Designing a minibinder against SlyB

The target is the SlyB protein from Hoylesella, or possibly one domain of it: MKKLFLASLMMLSLSTVCLAQGDSKMESMKEQQKVLKLNTKLNGLRMDYQKAIQETAELQQKAAEANAKANSSTTAASYSTSDASATAKVAKERAKVLKKVKKANDKLAKSQKKVKTLEKKIRDTEAELAKLDEKIQFVDQ

We start from this 67-residue minibinder: AKKRKKYKDEKKIFKIQQLMQQLRQLLMQLNVPDDDSDDDRNQRRQRNKQAQRLRRIIEKIIKEARR

Backbone model:
């Protein structure tokens, strides 16, 4: 998704070649500053997105490990139903493992939602850049 | 007095142009594909902080030029 960013940088280069003095130059600089502002925001969002993707991958691994431990614990805990005290201890330990699975899955779900929110913010910022690129071309004509 | 104001505006325009060029160079550096080394991530973080600071300075100077 870097095509729009490169196009915005190329538009800035073209605007620099079209030099105008006085009040017209200030208006051109204000439009160029708006493009640079959005490109700076977009770069920050993309860095946040890459960090969030990495965090999600780590949380996916942690959730997978918690699920594997829960499945292994269930398999190894074939019940001996002749001892109520032993059965209660196994059930209590299983509840603890399942609670850790839920915590890991909840953290993963929150991180995935953060990734989707950043994707939306990136798309919105790219759309604003596209509108500014169109406006700058129209004014320069 | 009018001549002083005009020279002051011209210095602000030149300064804005210099700062915008610096920001453009920082953004181009950030847009280069990188490998995921720790040193490169740290440099990207520092460049992003510098880009955000420079963006705020440019906004402030442009706001002052409108007055």
């Amino acid at each position: 998704m870097k095509k729009l960013f490169l196009a915005s940088l190329m538009m800035l280069s073209l605007s620099t070649v079209c030099l105008a003095q006085g009040d017209s130059k200030m208006e051109s600089m204000k439009e160029q500053q708006k493009v640079l502002k959005l490109n700076t925001k977009l770069n920050g969002l993309r860095m946040d997105y890459q960090k969030a993707i990495q965090e999600t991958a780590e949380l996916q691994q942690k959730a997978a490990e918690a699920n594997a431990k829960a499945n292994s614990s269930t398999t190894a805990a074939s019940y001996s139903t002749s001892d109520a005290s032993a059965t209660a201890k196994v059930a209590k330990e299983r509840a603890k493992v399942l609670k850790k699975v839920k915590k890991a899955n909840d953290k993963l779900a929150k991180s995935q939602k953060k990734v989707k929110t950043l994707e939306k913010k990136i798309r919105d910022t790219e759309a604003e850049l596209a509108k500014l690129d169109e406006k700058i071309q129209f004014v320069d004509q | 007095a009018k001549k002083r104001k005009k020279y002051k505006d011209e210095k602000k325009i030149f300064k804005i142009q210099q700062l915008m060029q610096q920001l453009r160079q920082l953004l181009m550096q950030l847009n280069v594909p990188d490998d995921d080394s720790d040193d490169d991530r740290n440099q990207r973080r520092q460049r992003n902080k510098q880009a955000q600071r420079l963006r705020r300075i440019i906004e402030k100077i442009i706001k002052e030029a409108r007055r």

Every structure and every verdict on binding here comes from prediction, not measurement.

Our first candidate is Ile13Met + Met20Gln + Arg44Gln. On the binder's first helix, Ile13 rests against target Lys25, Met26 and Met29, and Met20 against target Gln32 and Leu36. Arg44, on the second helix, grazes target Met47. As a result of these substitutions, predicted affinity decreases. No reliable pose emerges to tell us why, and the starting design remains our reference, the best so far.

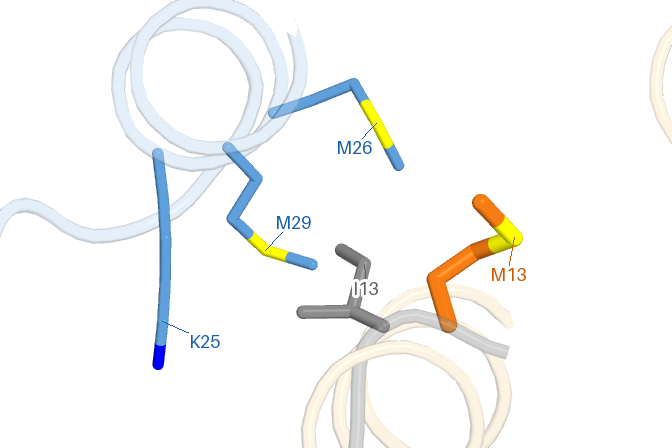
Ile13Met is laid onto the earlier pose, with the old side chain gray, the new one orange, and target Lys25, Met26 and Met29 blue. Here and below, any dashes link polar atoms that lie close in one sampled model; the text counts only contacts that most of the models share.

Next comes Phe14Ala + Arg66Glu. Phe14 has no lasting contact with the target, while Arg66, near the end of the second helix, lies against the equally positive target Lys30. The predicted interaction gains strength over the reference. Ala14 makes no steady contact either, but Glu66 keeps the packing and adds a salt bridge to Lys30. Turning repulsion into attraction is a plausible reason, although the substitutions are not tested separately. We carry both forward.

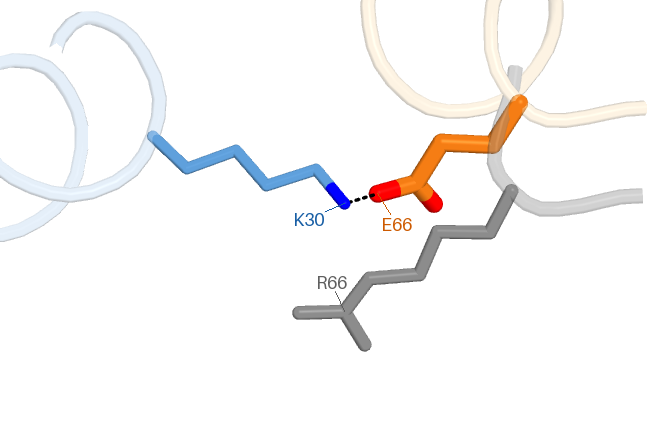
Arg66Glu is shown beside target Lys30.

Now take Met20Leu + Ala51Ser + Glu66Asp. Met20 lies along target Gln32, Gln33 and Leu36, Ala51 brushes target Thr40, and Glu66 pairs with target Lys30. In this binder, the combination sharply reduces predicted binding. The complex cannot be placed with confidence. Serine and aspartate both suit helices less well than the residues they replace, which may contribute.

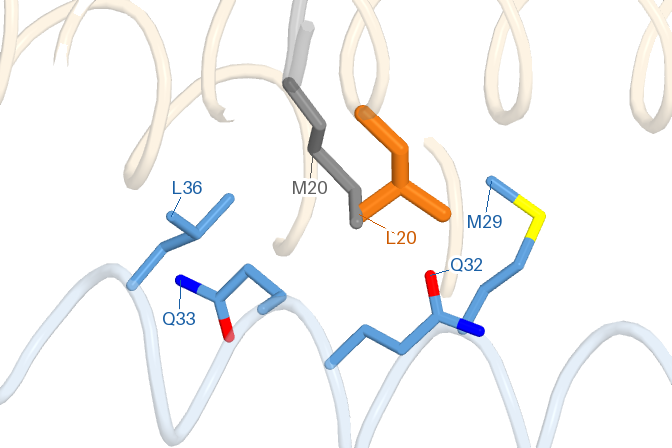
Met20Leu is overlaid on the earlier pose near target Met29, Gln32, Gln33 and Leu36.

In Leu23Phe + Arg41Pro, we replace a first-helix leucine that touches target Leu36 and a second-helix arginine that just reaches target Gln54. When this pair is modeled, it appears to impair binding severely. No dependable pose results. The ring may be too bulky, or proline may disrupt the helix.

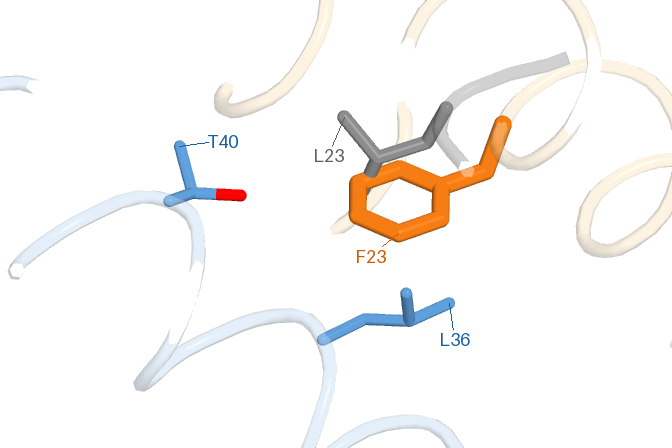
Leu23Phe is superimposed on the earlier pose beside target Leu36 and Thr40.

We turn to Leu27Ile + Arg55Gly + Ala65Leu. Leu27 sits against target Leu9, Asn39 and Thr40. Arg55 meets target Thr40 and the like-charged Lys37, and Ala65 skims target Met26. With these substitutions, computed affinity falls steeply, and the binder's placement becomes uncertain. Glycine would relieve the repulsion, but probably at the cost of packing and helix stability.

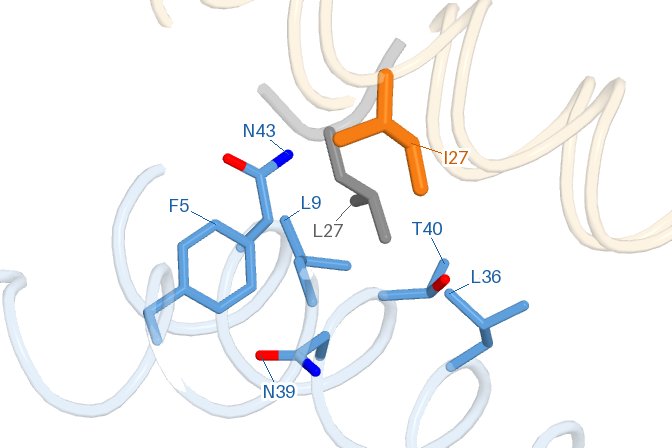
Leu27Ile is laid onto the earlier pose near target Leu9, Leu36, Asn39 and Thr40.

Consider Leu30Ala + Asn31Ser + Gln52Leu. Leu30 contacts target Asn43, Asn31 grazes target Lys2 and Leu6, and Gln52 rests on target Thr40. The modeled interaction loses strength against the reference. Leu52 still meets Thr40, and binder Arg45 picks up target Met47, but Ala30 and Ser31 hardly reach Asn43. Thinner packing at this end of the first helix may explain the loss.

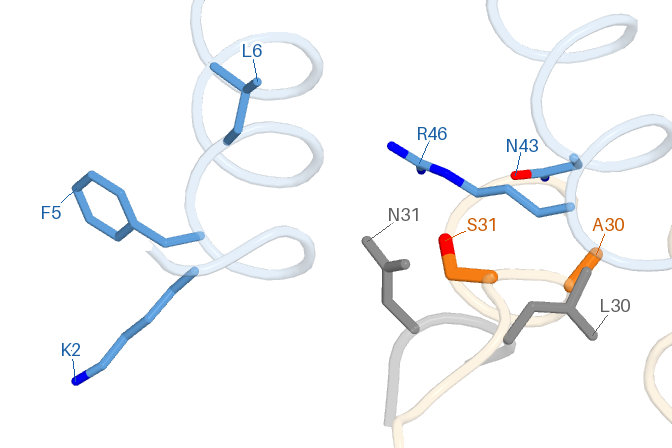
Leu30Ala and Asn31Ser appear with target Lys2, Phe5, Leu6, Asn43 and Arg46.

The next candidate is Ile13Leu + Ala51Ile. Ile13 nestles among target Lys25, Met26 and Met29, and Ala51 lightly touches target Thr40. Here the substitutions greatly reduce expected binding. Without a trustworthy pose, we can only suggest that leucine fits differently or that isoleucine needs more room than position 51 offers.

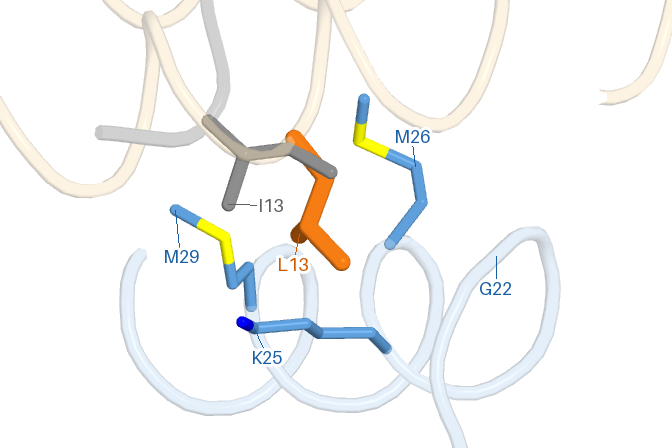
Ile13Leu is overlaid on the earlier pose among target Gly22, Lys25, Met26 and Met29.

Gln17Trp + Arg24Val changes the first helix, where Gln17 contacts target Met29 and Arg24 contacts target Leu12. Modeled together, they appear to impair binding heavily, leaving no well-defined complex. Tryptophan might crowd the interface, and valine lacks arginine's reach.

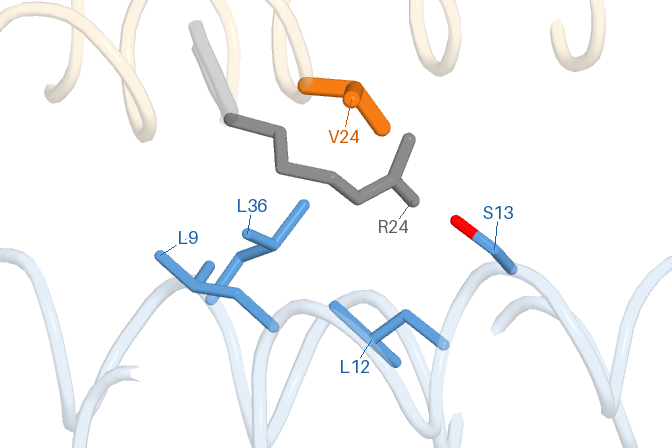
Arg24Val is superimposed on the earlier pose near target Leu9, Leu12, Ser13 and Leu36.

Now we have Met28Gln + Arg44Asn + Glu59Asp. Met28 lies against target Leu9, Arg44 brushes target Met47, and Glu59 forms a salt bridge with target Lys37. As a result of the substitutions, predicted affinity drops a long way. No clear pose is available, so contacts cannot explain the drop, though asparagine and aspartate could both weaken the second helix.

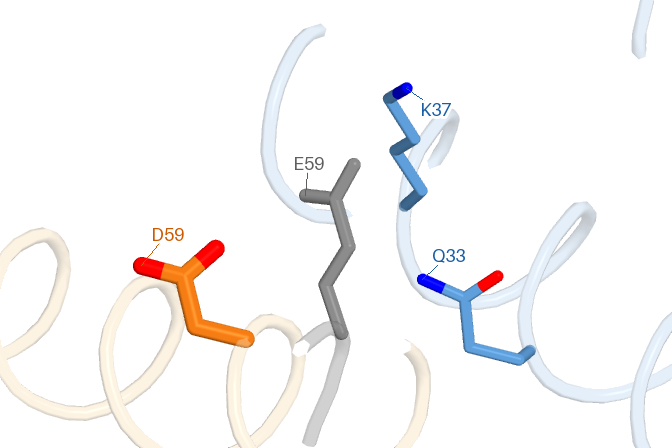
Glu59Asp is laid onto the earlier pose beside target Gln33 and Lys37.

Ile13Met + Gln52His alters the isoleucine beside target Lys25, Met26 and Met29 and the glutamine beside target Thr40. This variant's predicted interaction is far weaker than the reference's. Its binding arrangement is unresolved, and we cannot tell whether the methionine, the histidine or their combination is responsible.

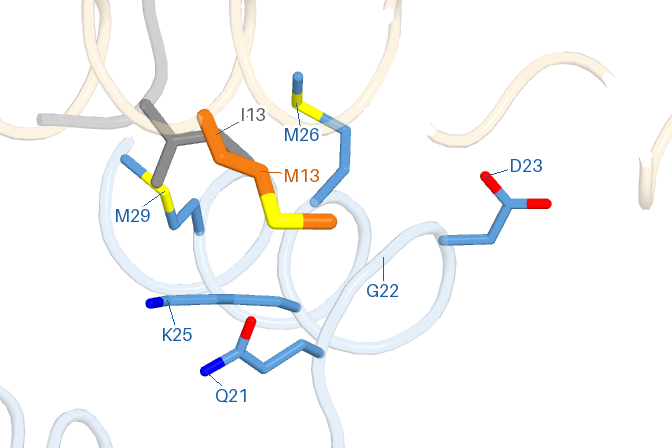
Ile13Met is overlaid on the earlier pose near target Asp23, Lys25, Met26 and Met29.

In Glu10Leu + Ala51Lys, the glutamate has no regular partner on the target, and the alanine only grazes target Thr40. In this binder, the pair drastically reduces computed binding, with no convincing pose. Lysine may be too large for position 51, and it brings positive charge toward a lysine-rich target helix.

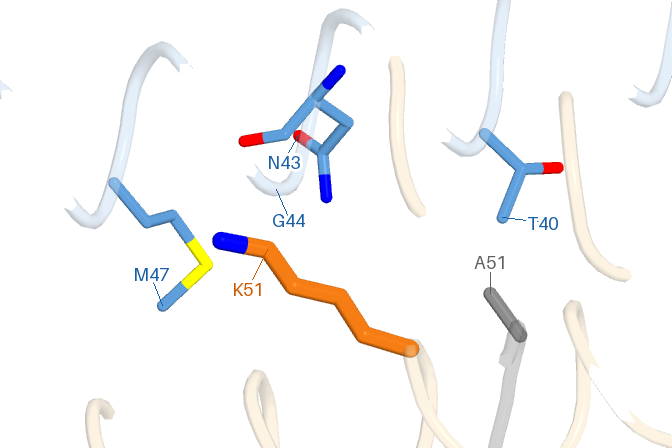
Ala51Lys is superimposed on the earlier pose near target Thr40, Asn43, Gly44 and Met47.

We move to Glu10Asp + Leu23Lys + Asn31Arg. Glu10 makes no steady contact, Leu23 meets target Leu36, and Asn31 skims target Lys2 and Leu6. The modeled combination appears to damage binding badly. We have no secure geometry, but putting a charge into a leucine-to-leucine contact is a likely cost.

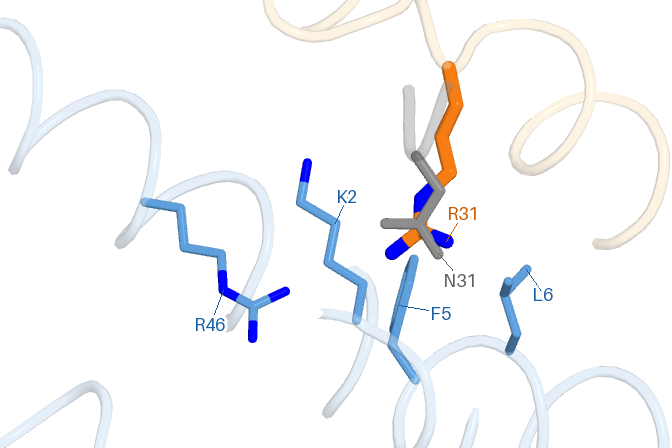
Asn31Arg is laid onto the earlier pose near target Lys2, Phe5, Leu6 and Arg46.

Next is Arg24Tyr + Asn48Arg. Arg24 leans on target Leu12, and Asn48, in the second helix, on target Met47. With this pair, expected affinity decreases greatly. The binder has no reliable placement, perhaps because the rigid ring or the long, charged arginine is hard to accommodate.

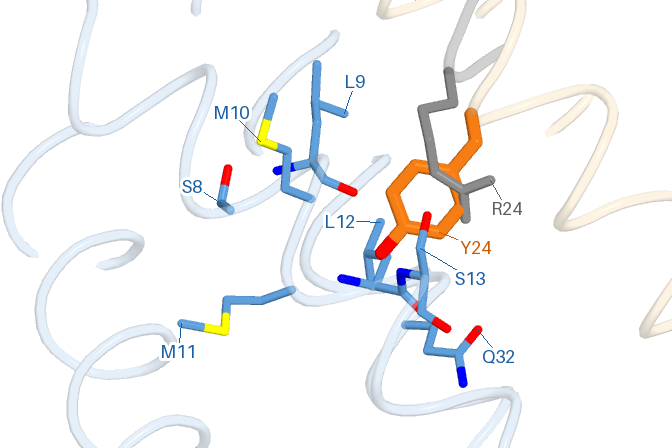
Arg24Tyr is overlaid on the earlier pose near target Leu9, Leu12, Ser13 and Gln32.

Asn48Gln + Ile62Leu changes that same asparagine beside target Met47, along with an isoleucine touching target Lys30 and Gln33. The predicted interaction is stronger than the reference's. Gln48 hydrogen-bonds to the backbone of target Thr40 and lies against Asn43, Gly44 and Met47. Leu62 keeps the isoleucine's partners and adds target Met26. Better reach at either position may outweigh the contacts that binder Gln17 and Gln52 lose with target Met29 and Thr40, respectively. Both substitutions join the reference.

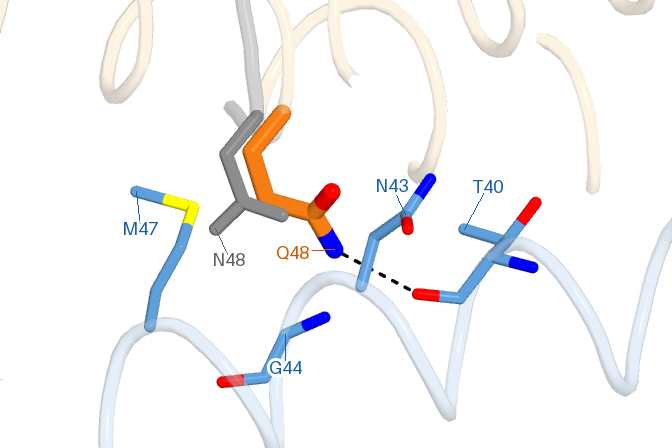
Asn48Gln is shown with target Thr40, Asn43, Gly44 and Met47.

Now consider Ile16Met + Leu23Tyr + Glu59Ile. Ile16 touches target Met29, Leu23 touches target Leu36, and Glu59 pairs with target Lys37. In this binder, the substitutions cut predicted binding sharply, and no firm pose emerges. Tyrosine may fit poorly where leucine sat, and isoleucine cannot offer glutamate's polar interactions.

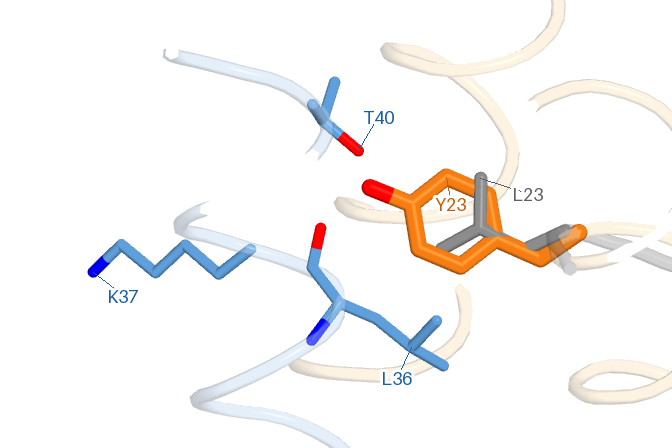
Leu23Tyr is superimposed on the earlier pose beside target Leu36, Lys37 and Thr40.

Arg41Glu + Arg44Tyr lies early in the second helix, where the arginines graze target Gln54 and Met47, respectively. When modeled, this pair appears to impair binding. Tyr44 settles against Met47, and Glu41 just reaches target Lys51, but binder Arg45 now sits close to that lysine too. Their repulsion may outweigh the added packing.

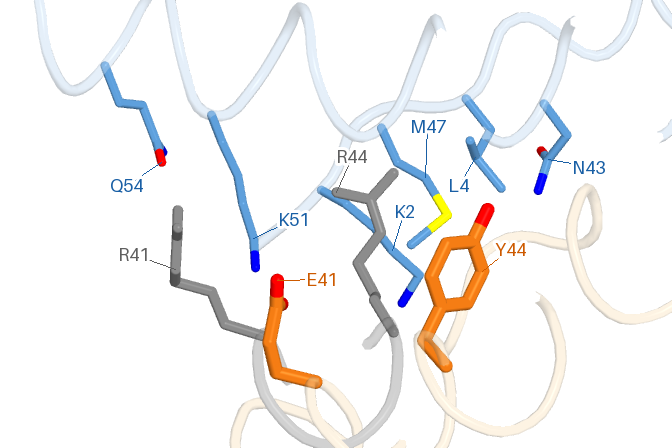
Arg41Glu and Arg44Tyr appear with target Asn43, Met47, Lys51 and Gln54.

Take Asp9Arg + Arg45Glu + Arg55Val. Asp9 has no stable contact, Arg45 brushes target Met47, and Arg55 lies against target Thr40 and the positive Lys37. As a result of these substitutions, predicted affinity increases. Arg9 forms a salt bridge with target Asp23, and Glu45 forms one with target Lys51 while resting on Met47. Val55 preserves the packing without the repulsion, and binder Met20 gains target Met29. Better charge matching is the likely theme, though no single substitution can take the credit. All three go forward.

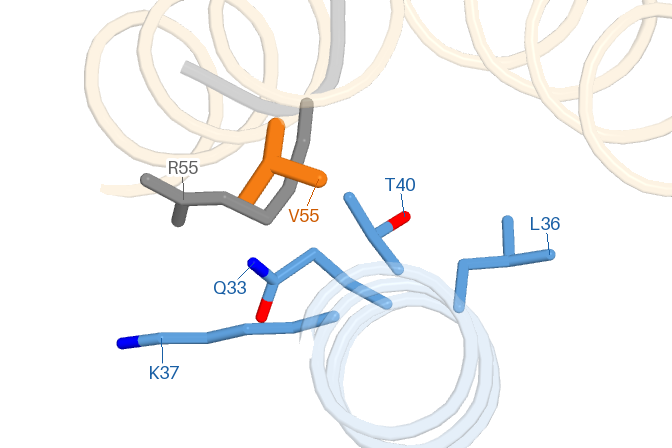
Arg55Val is shown with target Gln33, Leu36, Lys37 and Thr40.

In Met20His + Glu59Thr, the methionine spans target Met29, Gln32, Gln33 and Leu36, and the glutamate bridges to target Lys37. The computed interaction keeps about the strength of the reference. His20 retains the packing, and His20, Thr59 and the backbone of binder Val55 all hydrogen-bond to target Gln33. Binder Gln17 also regains target Met29. These additions may offset the lost salt bridge. The reference stays as it is.

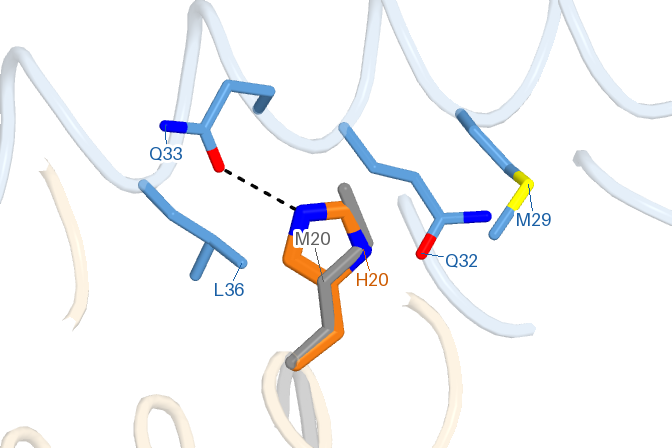
Met20His appears with target Met29, Gln32, Gln33 and Leu36, the old binder laid onto the new pose.

We come to Ile13Met + Met20Gln. Ile13 contacts target Lys25, Met26 and Met29, and Met20 contacts target Met29, Gln32, Gln33 and Leu36. In this binder, the pair leaves predicted binding essentially unaltered, and we keep the reference. Met13 holds the same partners. Gln20 stays against Leu36 and hydrogen-bonds to Gln33 and the Met29 backbone, perhaps compensating for lost packing. Our first candidate also contains this pair, so its loss may reflect Arg44Gln or the less forgiving starting design.

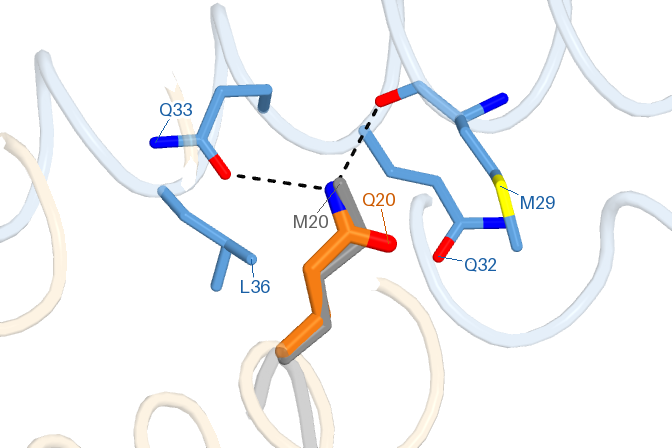
Met20Gln appears with target Met29, Gln32, Gln33 and Leu36, the old binder laid onto the new pose.

The best design overall carries Asp9Arg + Phe14Ala + Arg45Glu + Asn48Gln + Arg55Val + Ile62Leu + Arg66Glu. Its interface is confidently modeled, and it is predicted to bind far better than the starting design. Here is its sequence: AKKRKKYKREKKIAKIQQLMQQLRQLLMQLNVPDDDSDDDRNQREQRQKQAQRLVRIIEKILKEAER

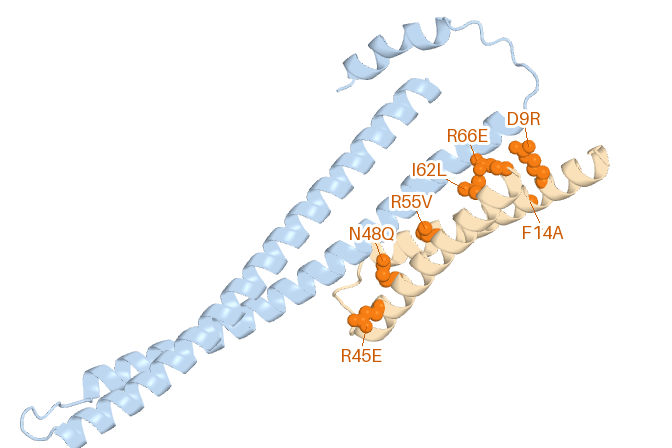
The final complex has the target in pale blue and the binder in pale orange, with side chains that differ from the start as orange spheres.

So what does this target want? The predictions favor two binder helices lying along the target's helical stretch from Asp23 to Lys51, with opposite charges facing each other. Binder Arg9 meets target Asp23, while binder Glu66, Glu59 and Glu45 meet target Lys30, Lys37 and Lys51.

On the binder's first helix, they favor flexible or branched hydrophobic side chains: Ile13, Ile16 and Met20 around target Met29, Leu23 and Leu27 around target Leu36, and Leu30 at target Asn43. Binder Arg24 adds a hydrogen bond to target Gln32. On the second helix, they favor a glutamine at 48 that reaches the target backbone, an uncharged valine at 55 beside target Lys37, and Ile58 and Leu62 against target Gln33. In the best design, position 20 also accepts histidine or glutamine, and 59 accepts threonine alongside His20, each hydrogen-bonding to that same Gln33.

The predictions argue against arginines facing the target's lysines, aromatic or charged residues at binder position 23, anything larger than alanine at 51, and proline, glycine or glutamate-to-aspartate shortening in the second helix. Because every candidate combines substitutions, these are inferred preferences, and whether any of the designs really binds remains unknown.